The target is a CheW-like domain-containing protein from a Gammaproteobacteria bacterium, and the sequence shown may be one domain of it.

Target sequence: MNNQSENWLNPEDALSRFATPQLDAFDNDTSLHTEETQLYGFSIGHIGFLIAQNTFSEIVKNVSIYPVPNTKNWMRGLINLRGNLVPVYDLSLLLGYSKEKTRDTNLLILGKDSISVGILINRLPKHCNIAEWDIISDIPEHLSSLEAYVIKAYSSDEKIWLELNHSEYFKSIKEQIAL

Starting binder, a 77-residue minibinder: MPKLTKKDLRELAEAVRNMIERMKKDEGANPEELRVLERALDILERAEKKDDDDDDDDDDDKIHYALRQIFLLLFLN

Every structure here is modelled, and every verdict on binding comes from a computed estimate of the interface, not from a measurement.

## Mutant 1: A15K

The starting design is the first running best. What happens when A15, a small nonpolar residue in the binder's first helix, becomes a long, positively charged lysine?

Prediction: A15K is a poorer predicted binder, so the running best keeps A15. In the running best, A15 sits against the target's N80 and L85. With K15 the model settles on no trustworthy placement, so there are no new contacts to compare. A likely reason is that a large charged side chain is a poor replacement for a small one beside nonpolar L85.

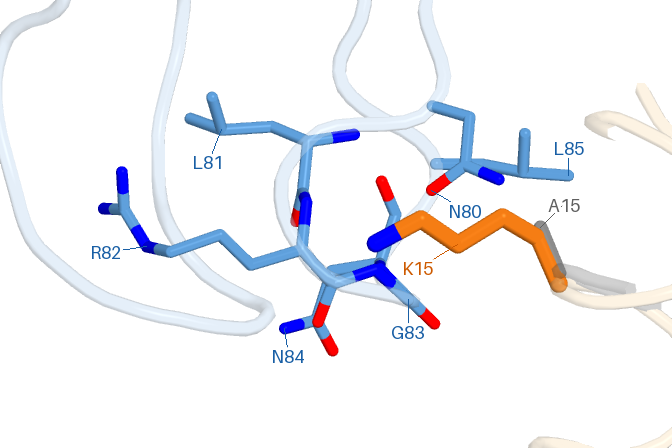
Close-up of A15K laid onto the earlier design's pose, with the old side chain gray, the new one orange, and the target's N80, L81, R82, G83, N84 and L85 blue. In every panel, a dashed line is a polar contact in that particular model; the text goes by what most predictions agree on, which may be fewer bonds.

## Mutant 2: R68W + I70W + F75Y

Two tryptophans enter the binder's third helix, replacing a charged arginine and a nonpolar isoleucine, while F75 in the following loop gains a hydroxyl group. How does the trio fare?

Prediction: the modelled interaction gets weaker, and none of the three mutations is kept. Before the change, the R68 side chain hydrogen-bonds to the backbone of the target's P69 and N70, F75 rests on L78 and P87, and I70 only grazes L78 and L85. The new interface is not modelled with confidence. Losing arginine's polar, charged group may contribute, but the three mutations arrive together and the blame cannot be divided.

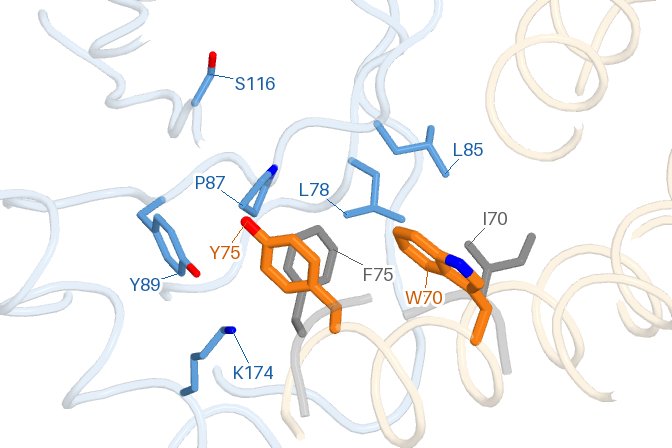
Close-up of F75Y and I70W, with the target's L78, L85, P87, Y89, S116 and K174.

## Mutant 3: R22A + L74F

In the first helix, R22 is cut back to alanine. In the loop after the third helix, L74 becomes the larger, aromatic phenylalanine. Does the pair shift predicted binding?

Prediction: hardly at all, and the running best stands. On paper the mutant gives up two contacts: R22's hydrogen bond to the target's N84 and L74's packing against L85. Neither A22 nor F74 finds a lasting partner. Elsewhere, the binder's F71 picks up the target's T71. The contacts do not explain why these losses cost so little, and the pair does not show what either mutation does alone.

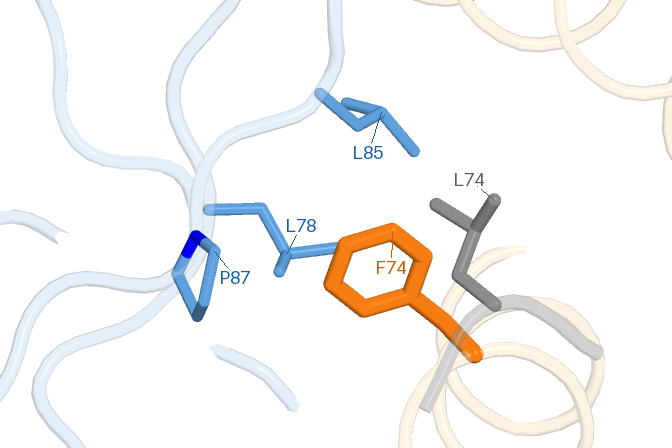
Close-up of L74F, with the target's L78, L85 and P87.

## Mutant 4: H64M

H64 lies in the third helix. What if its aromatic, polar ring gives way to methionine's flexible, mostly nonpolar chain?

Prediction: binding is expected to stay about level, and H64 remains in the running best. Both H64 and M64 lie against the target's P69, although the binder's M1 lets go of that same proline. The likely reason for the small effect is that either side chain can offer nonpolar surface to a proline.

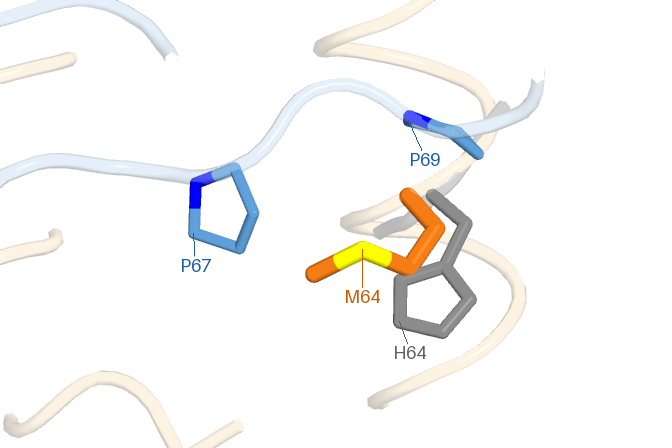
Close-up of H64M, with the target's P67 and P69.

## Mutant 5: F71L

Further along the third helix, F71 is exchanged for leucine, which is also nonpolar but smaller and not aromatic. Does this help or hurt?

Prediction: F71L is a better predicted binder and becomes the running best. L71 keeps all three of F71's contacts, with the target's V68, M75 and I177. Around it, the binder's E14 gains a hydrogen bond to N80, L67 reaches V68, and F75 reaches Y89, while P2 loses P67 and M19 loses L85. Leucine's smaller size may let the neighbouring residues settle better without giving up the nonpolar contact.

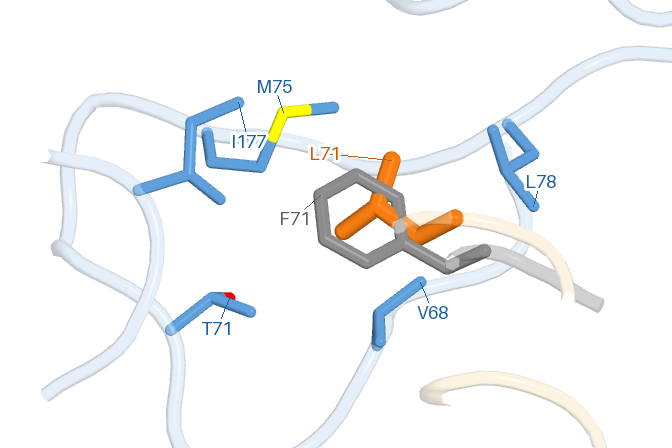
Close-up of F71L, with the target's V68, T71, M75, L78 and I177.

## Mutant 6: P2L + L71I

The new L71 is swapped for its isomer isoleucine, and P2, near the start of the chain, becomes leucine. Where does predicted binding go?

Prediction: the effect is negative, so P2 and L71 both stay. The contacts do not make the reason obvious. I71 holds V68, M75 and I177 and adds L78, L2 makes only marginal contact with P67, and the binder's I70 gains L85. Against that, M1 loses P69 and F75 loses Y89. The two mutations are not tested apart, so the loss cannot be pinned on isoleucine.

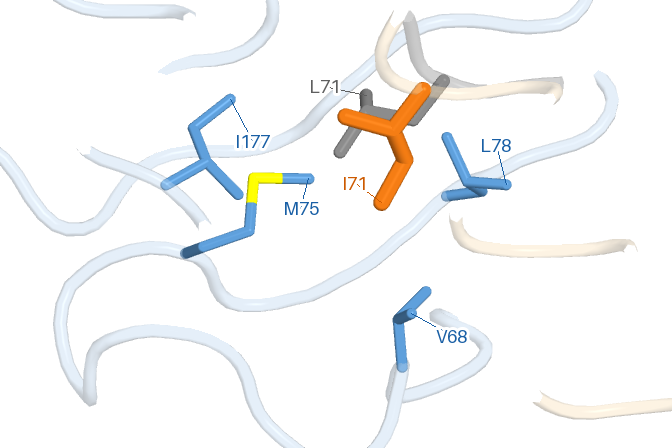
Close-up of L71I, with the old binder laid onto the new pose and the target's V68, M75, L78 and I177.

## Mutant 7: E11D + L74R + F75Y

E11 in the first helix is shortened to aspartate, keeping its negative charge. In the loop, L74 becomes a positively charged arginine and F75 a tyrosine. What does this set do?

Prediction: it is expected to boost binding, and all three mutations join the running best. E11 has a side-chain hydrogen bond to the target's Y66. D11 bonds to both Y66 and N80 and packs on both, while the backbone hydrogen bond from position 11 to N80 persists.

The loop changes more. R74 gives up L85 and P87 for a glancing touch on K174, and Y75 trades P87, Y89, K174 and I177 for S114. The whole pose shifts: A15 and N18 now pack on G83 and M19 on L85, but E14's bond to N80 and N18's to the G83 backbone disappear. The richer contacts of D11 are a plausible source of the gain, though the trio does not isolate them.

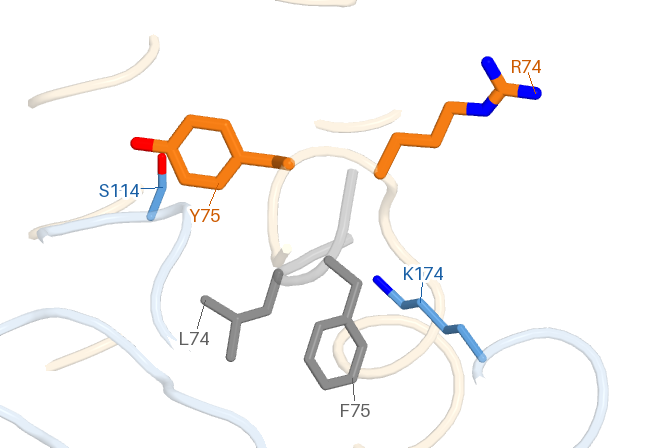
Close-up of F75Y and L74R, with the old binder laid onto the new pose and the target's S114 and K174.

## Mutant 8: R22F

R22 in the first helix is now changed alone, from a charged arginine to a nonpolar, aromatic phenylalanine. Is that a good trade?

Prediction: the modelled interaction weakens, and R22 stays. Its side chain hydrogen-bonds to the target's N84 and to the backbone of G83, whereas F22 merely brushes S114. New hydrogen bonds form from E14, N18 and R74, yet A15 loses G83, M19 loses L85, and L76 loses its backbone bond to K174. Losing arginine's polar contacts fits the result, but R22A, paired with L74F, came out about level, so this cannot be the whole story.

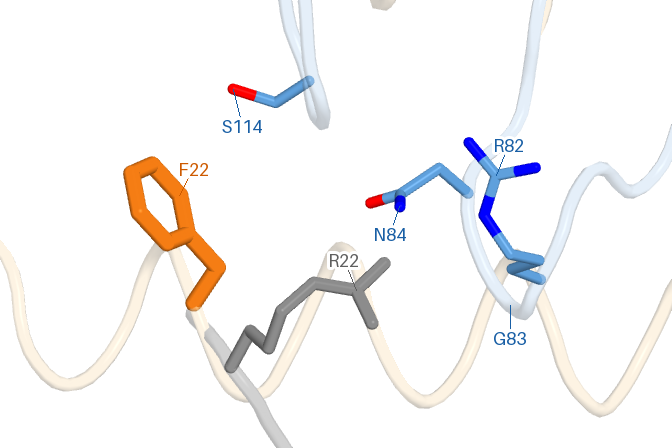
Close-up of R22F, with the target's R82, G83, N84 and S114.

## Mutant 9: P2Y + N77Q

P2 becomes a large aromatic tyrosine, and N77, at the very end of the chain, becomes glutamine, one carbon longer. What is the combined effect?

Prediction: a gain, and Y2 and Q77 enter the running best. P2 has no lasting contact in the previous design, while Y2 packs on the target's P67. Position 77 keeps its backbone-to-backbone hydrogen bond with S114, and L71 adds L78. An aromatic ring is a natural partner for proline, so Y2 may well help, but N77Q arrives with it and neither is tested alone.

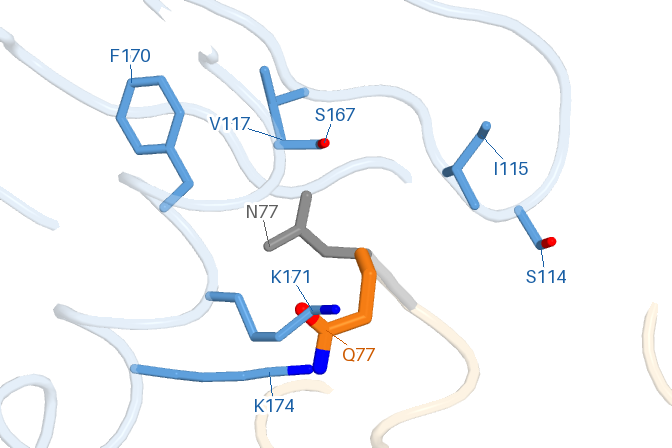
Close-up of N77Q, with the target's S114, I115, V117, S167, F170, K171 and K174.

## Mutant 10: L72Q

L72 sits in the third helix, next to L71. What happens when this nonpolar residue is made polar?

Prediction: next to nothing changes, and L72 stays. L72 only skims the target's K174, and Q72 does little more with K174 and I177. Nearby, R68 gains a hydrogen bond to the P69 backbone, while L71 drops I177 and Q77 drops its backbone bond with S114. A side chain this marginal to the interface probably has little influence in either form.

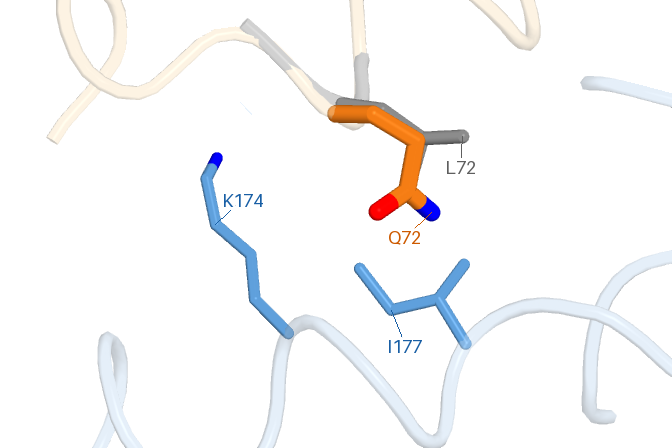
Close-up of L72Q, with the target's K174 and I177.

## Mutant 11: R22Q

Position 22 is tried once more, this time with glutamine: still polar, but shorter than arginine and uncharged. Can it stand in?

Prediction: R22Q is a poorer predicted binder, and the arginine is retained. Q22 makes no lasting contact, so the bonds to N84 and the G83 backbone are both lost. L12 gains L85 and N18 gains a hydrogen bond to the G83 backbone, evidently without making up the difference. Glutamine's shorter reach is a reasonable explanation here.

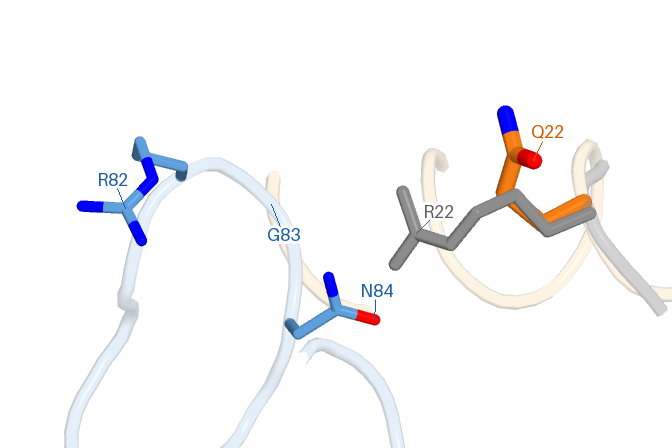
Close-up of R22Q, with the target's R82, G83 and N84.

## Mutant 12: L12Y + Y75A

L12 in the first helix grows into tyrosine, while Y75 in the loop shrinks to alanine. What do the two do together?

Prediction: they are expected to diminish binding severely, and neither is kept. Y12 actually touches more of the target, adding L78 and L85 to L12's contact with Y66. A75 swaps S114 for K174, and R74 gains several contacts. But D11 loses its side-chain hydrogen bonds to Y66 and N80 and its packing on N80. The bulkier Y12 may disturb D11 one helical turn away, though Y75A could share the blame.

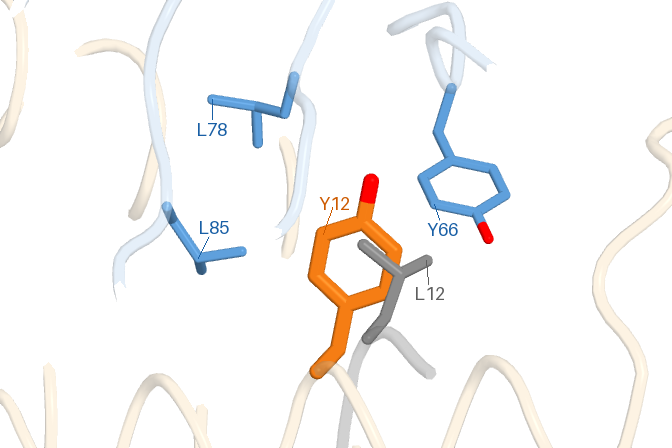
Close-up of L12Y, with the target's Y66, L78 and L85.

## Mutant 13: Y65D

Y65, in the third helix, is replaced by a small, negatively charged aspartate. How much does that matter?

Prediction: very little; binding is modelled as about equal, and Y65 remains. Neither residue has a lasting contact with the target. L67 gains L78 and R68 gains a hydrogen bond to the P69 backbone, without a clear benefit. The simplest reading is that this side chain lies outside the interface.

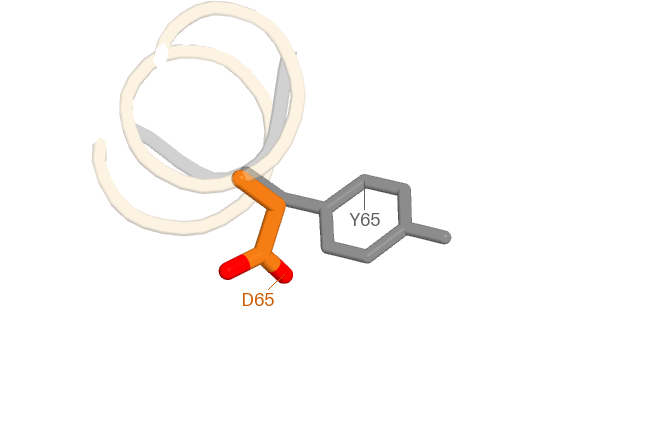
Close-up of Y65D, where no target residue is close enough to be drawn.

## Mutant 14: L67F + L73E

In the third helix, L67 becomes the larger, aromatic phenylalanine. In the loop beyond, nonpolar L73 becomes negatively charged glutamate. Does the interface take them?

Prediction: a large loss, so both leucines stay. F67 keeps the target's V68 and adds L78, but the backbone hydrogen bond from position 73 to K174 vanishes. N18 also loses G83, L71 loses V68, and Y75 moves from S114 to K174. Phenylalanine's extra bulk may disturb its neighbours, but L73E could be equally responsible.

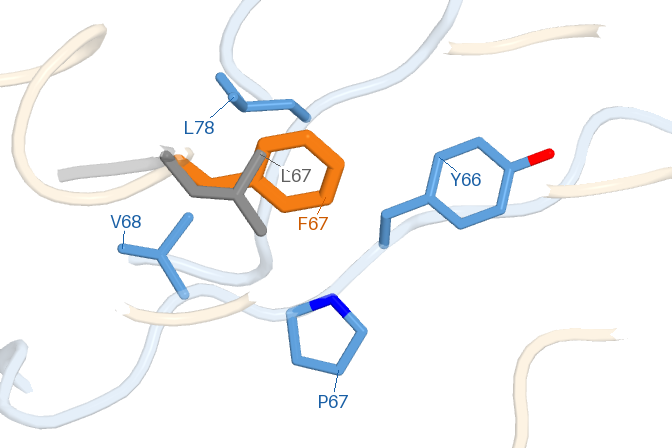
Close-up of L67F, with the target's Y66, P67, V68 and L78.

## Mutant 15: L67Y + L73P

The same two positions change again, L67 to tyrosine and L73 to proline. What now?

Prediction: binding is modelled as much weaker, and the running best is unchanged. Y67 looks busy: it packs on P67, V68 and L78, and its side chain hydrogen-bonds to the backbone of Y66 and P67. Yet the pose shifts, position 73 again loses its backbone bond to K174, and D11 loses every bond to N80. New contacts from L4, D60 and D61 do not compensate. The loss of D11's polar contacts probably matters, whichever mutation causes it.

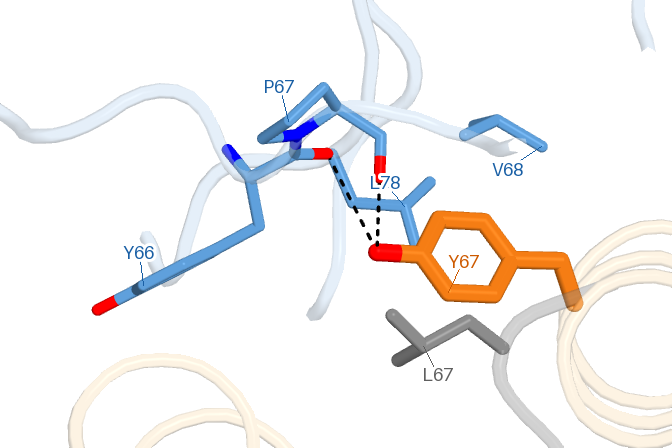
Close-up of L67Y, with the target's Y66, P67, V68 and L78.

## Mutant 16: A15K + L67W

Lysine returns at position 15, joined by tryptophan, the largest side chain, at position 67. How does this pair do?

Prediction: it is a far poorer predicted binder, and A15 and L67 remain. A15 now sits against the target's N80, G83 and L85, and L67 against V68. The model gives no reliable placement for the replacements. Swapping two compact nonpolar residues for much larger ones, one of them charged, is a likely cause, but the pair does not show the share of each.

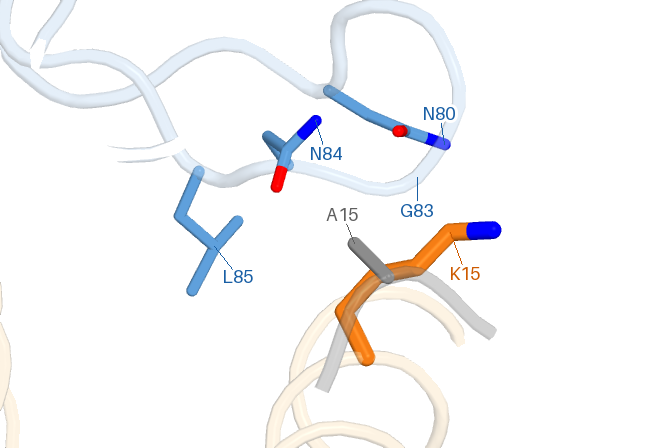
Close-up of A15K, with the target's N80, G83, N84 and L85.

## Mutant 17: R22G + H64F

R22 loses its side chain altogether as glycine, and H64 becomes phenylalanine, an aromatic residue without histidine's polar nitrogens. What is the net effect?

Prediction: roughly neutral, and neither mutation is adopted. F64 packs on the target's P69 just as H64 does. G22 gives up the bonds to N84 and the G83 backbone, while N18 gains a bond to that backbone and L67 gains L78. The contacts do not explain why this mutant holds level when R22F and R22Q do not; H64F might offset a loss, but it is not tested alone.

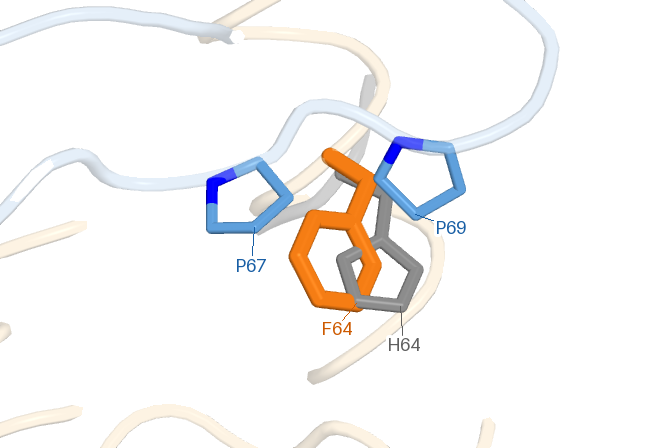
Close-up of H64F, with the target's P67 and P69.

## Mutant 18: D8N + L67M

D8, in the first helix, loses its negative charge as asparagine, and L67 becomes the longer, more flexible methionine. Are these gentle swaps tolerated?

Prediction: the effect is strongly negative, and the running best keeps D8 and L67. N8 still packs on Y66, and M67 holds V68 and adds Y66. R74 and Y75 even gain hydrogen bonds. On the other side, M19 loses N84, L71 loses L78, and L73 loses its backbone bond to K174. These modest losses do not fully explain so large a drop, and the two mutations cannot be separated.

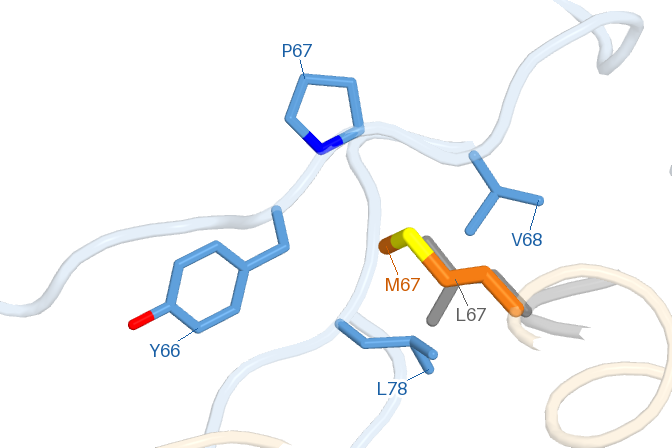
Close-up of L67M, with the target's Y66, P67, V68 and L78.

## The final design

The best design is the one reached with P2Y + N77Q. It carries P2Y, E11D, F71L, L74R, F75Y and N77Q, and is a far better predicted binder than the starting design.

Final binder: MYKLTKKDLRDLAEAVRNMIERMKKDEGANPEELRVLERALDILERAEKKDDDDDDDDDDDKIHYALRQILLLRYLQ

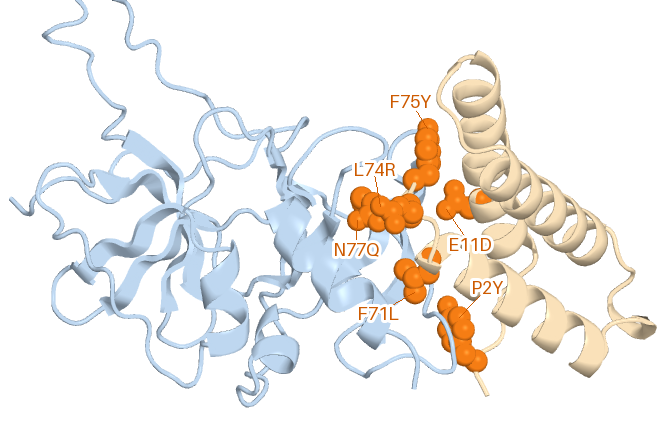
The whole final complex, with the target pale blue, the binder pale orange, and the side chains that differ from the start shown as orange spheres.

## What this target wants from a binder

On the first helix, the predictions favor a short acid at position 11, bonded to the target's Y66 and N80, although E11D is only tested in company. Position 15 wants a small residue beside N80, G83 and L85; lysine fares badly both alone and in a pair. Arginine is the safest choice at 22, where it bonds to N84 and the G83 backbone. Phenylalanine and glutamine are poorer there, while alanine and glycine come out level only alongside other mutations.

On the third helix, leucine is favored at 71, against V68, M75, L78 and I177. It beats phenylalanine directly, while isoleucine is less certain. Leucine also looks best at 67, against V68: phenylalanine, tyrosine, tryptophan and methionine all appear in much poorer mutants, but always with a partner. Position 64 needs only a side chain that can lie on P69, and 65 and 72 have little influence.

At the chain ends, an aromatic residue at position 2 suits P67, and the closing loop offers backbone hydrogen bonds to K174 and S114 that seem worth protecting. Above all, the predictions warn against counting contacts: several mutants touch more of the target at the mutated position and still come out far poorer.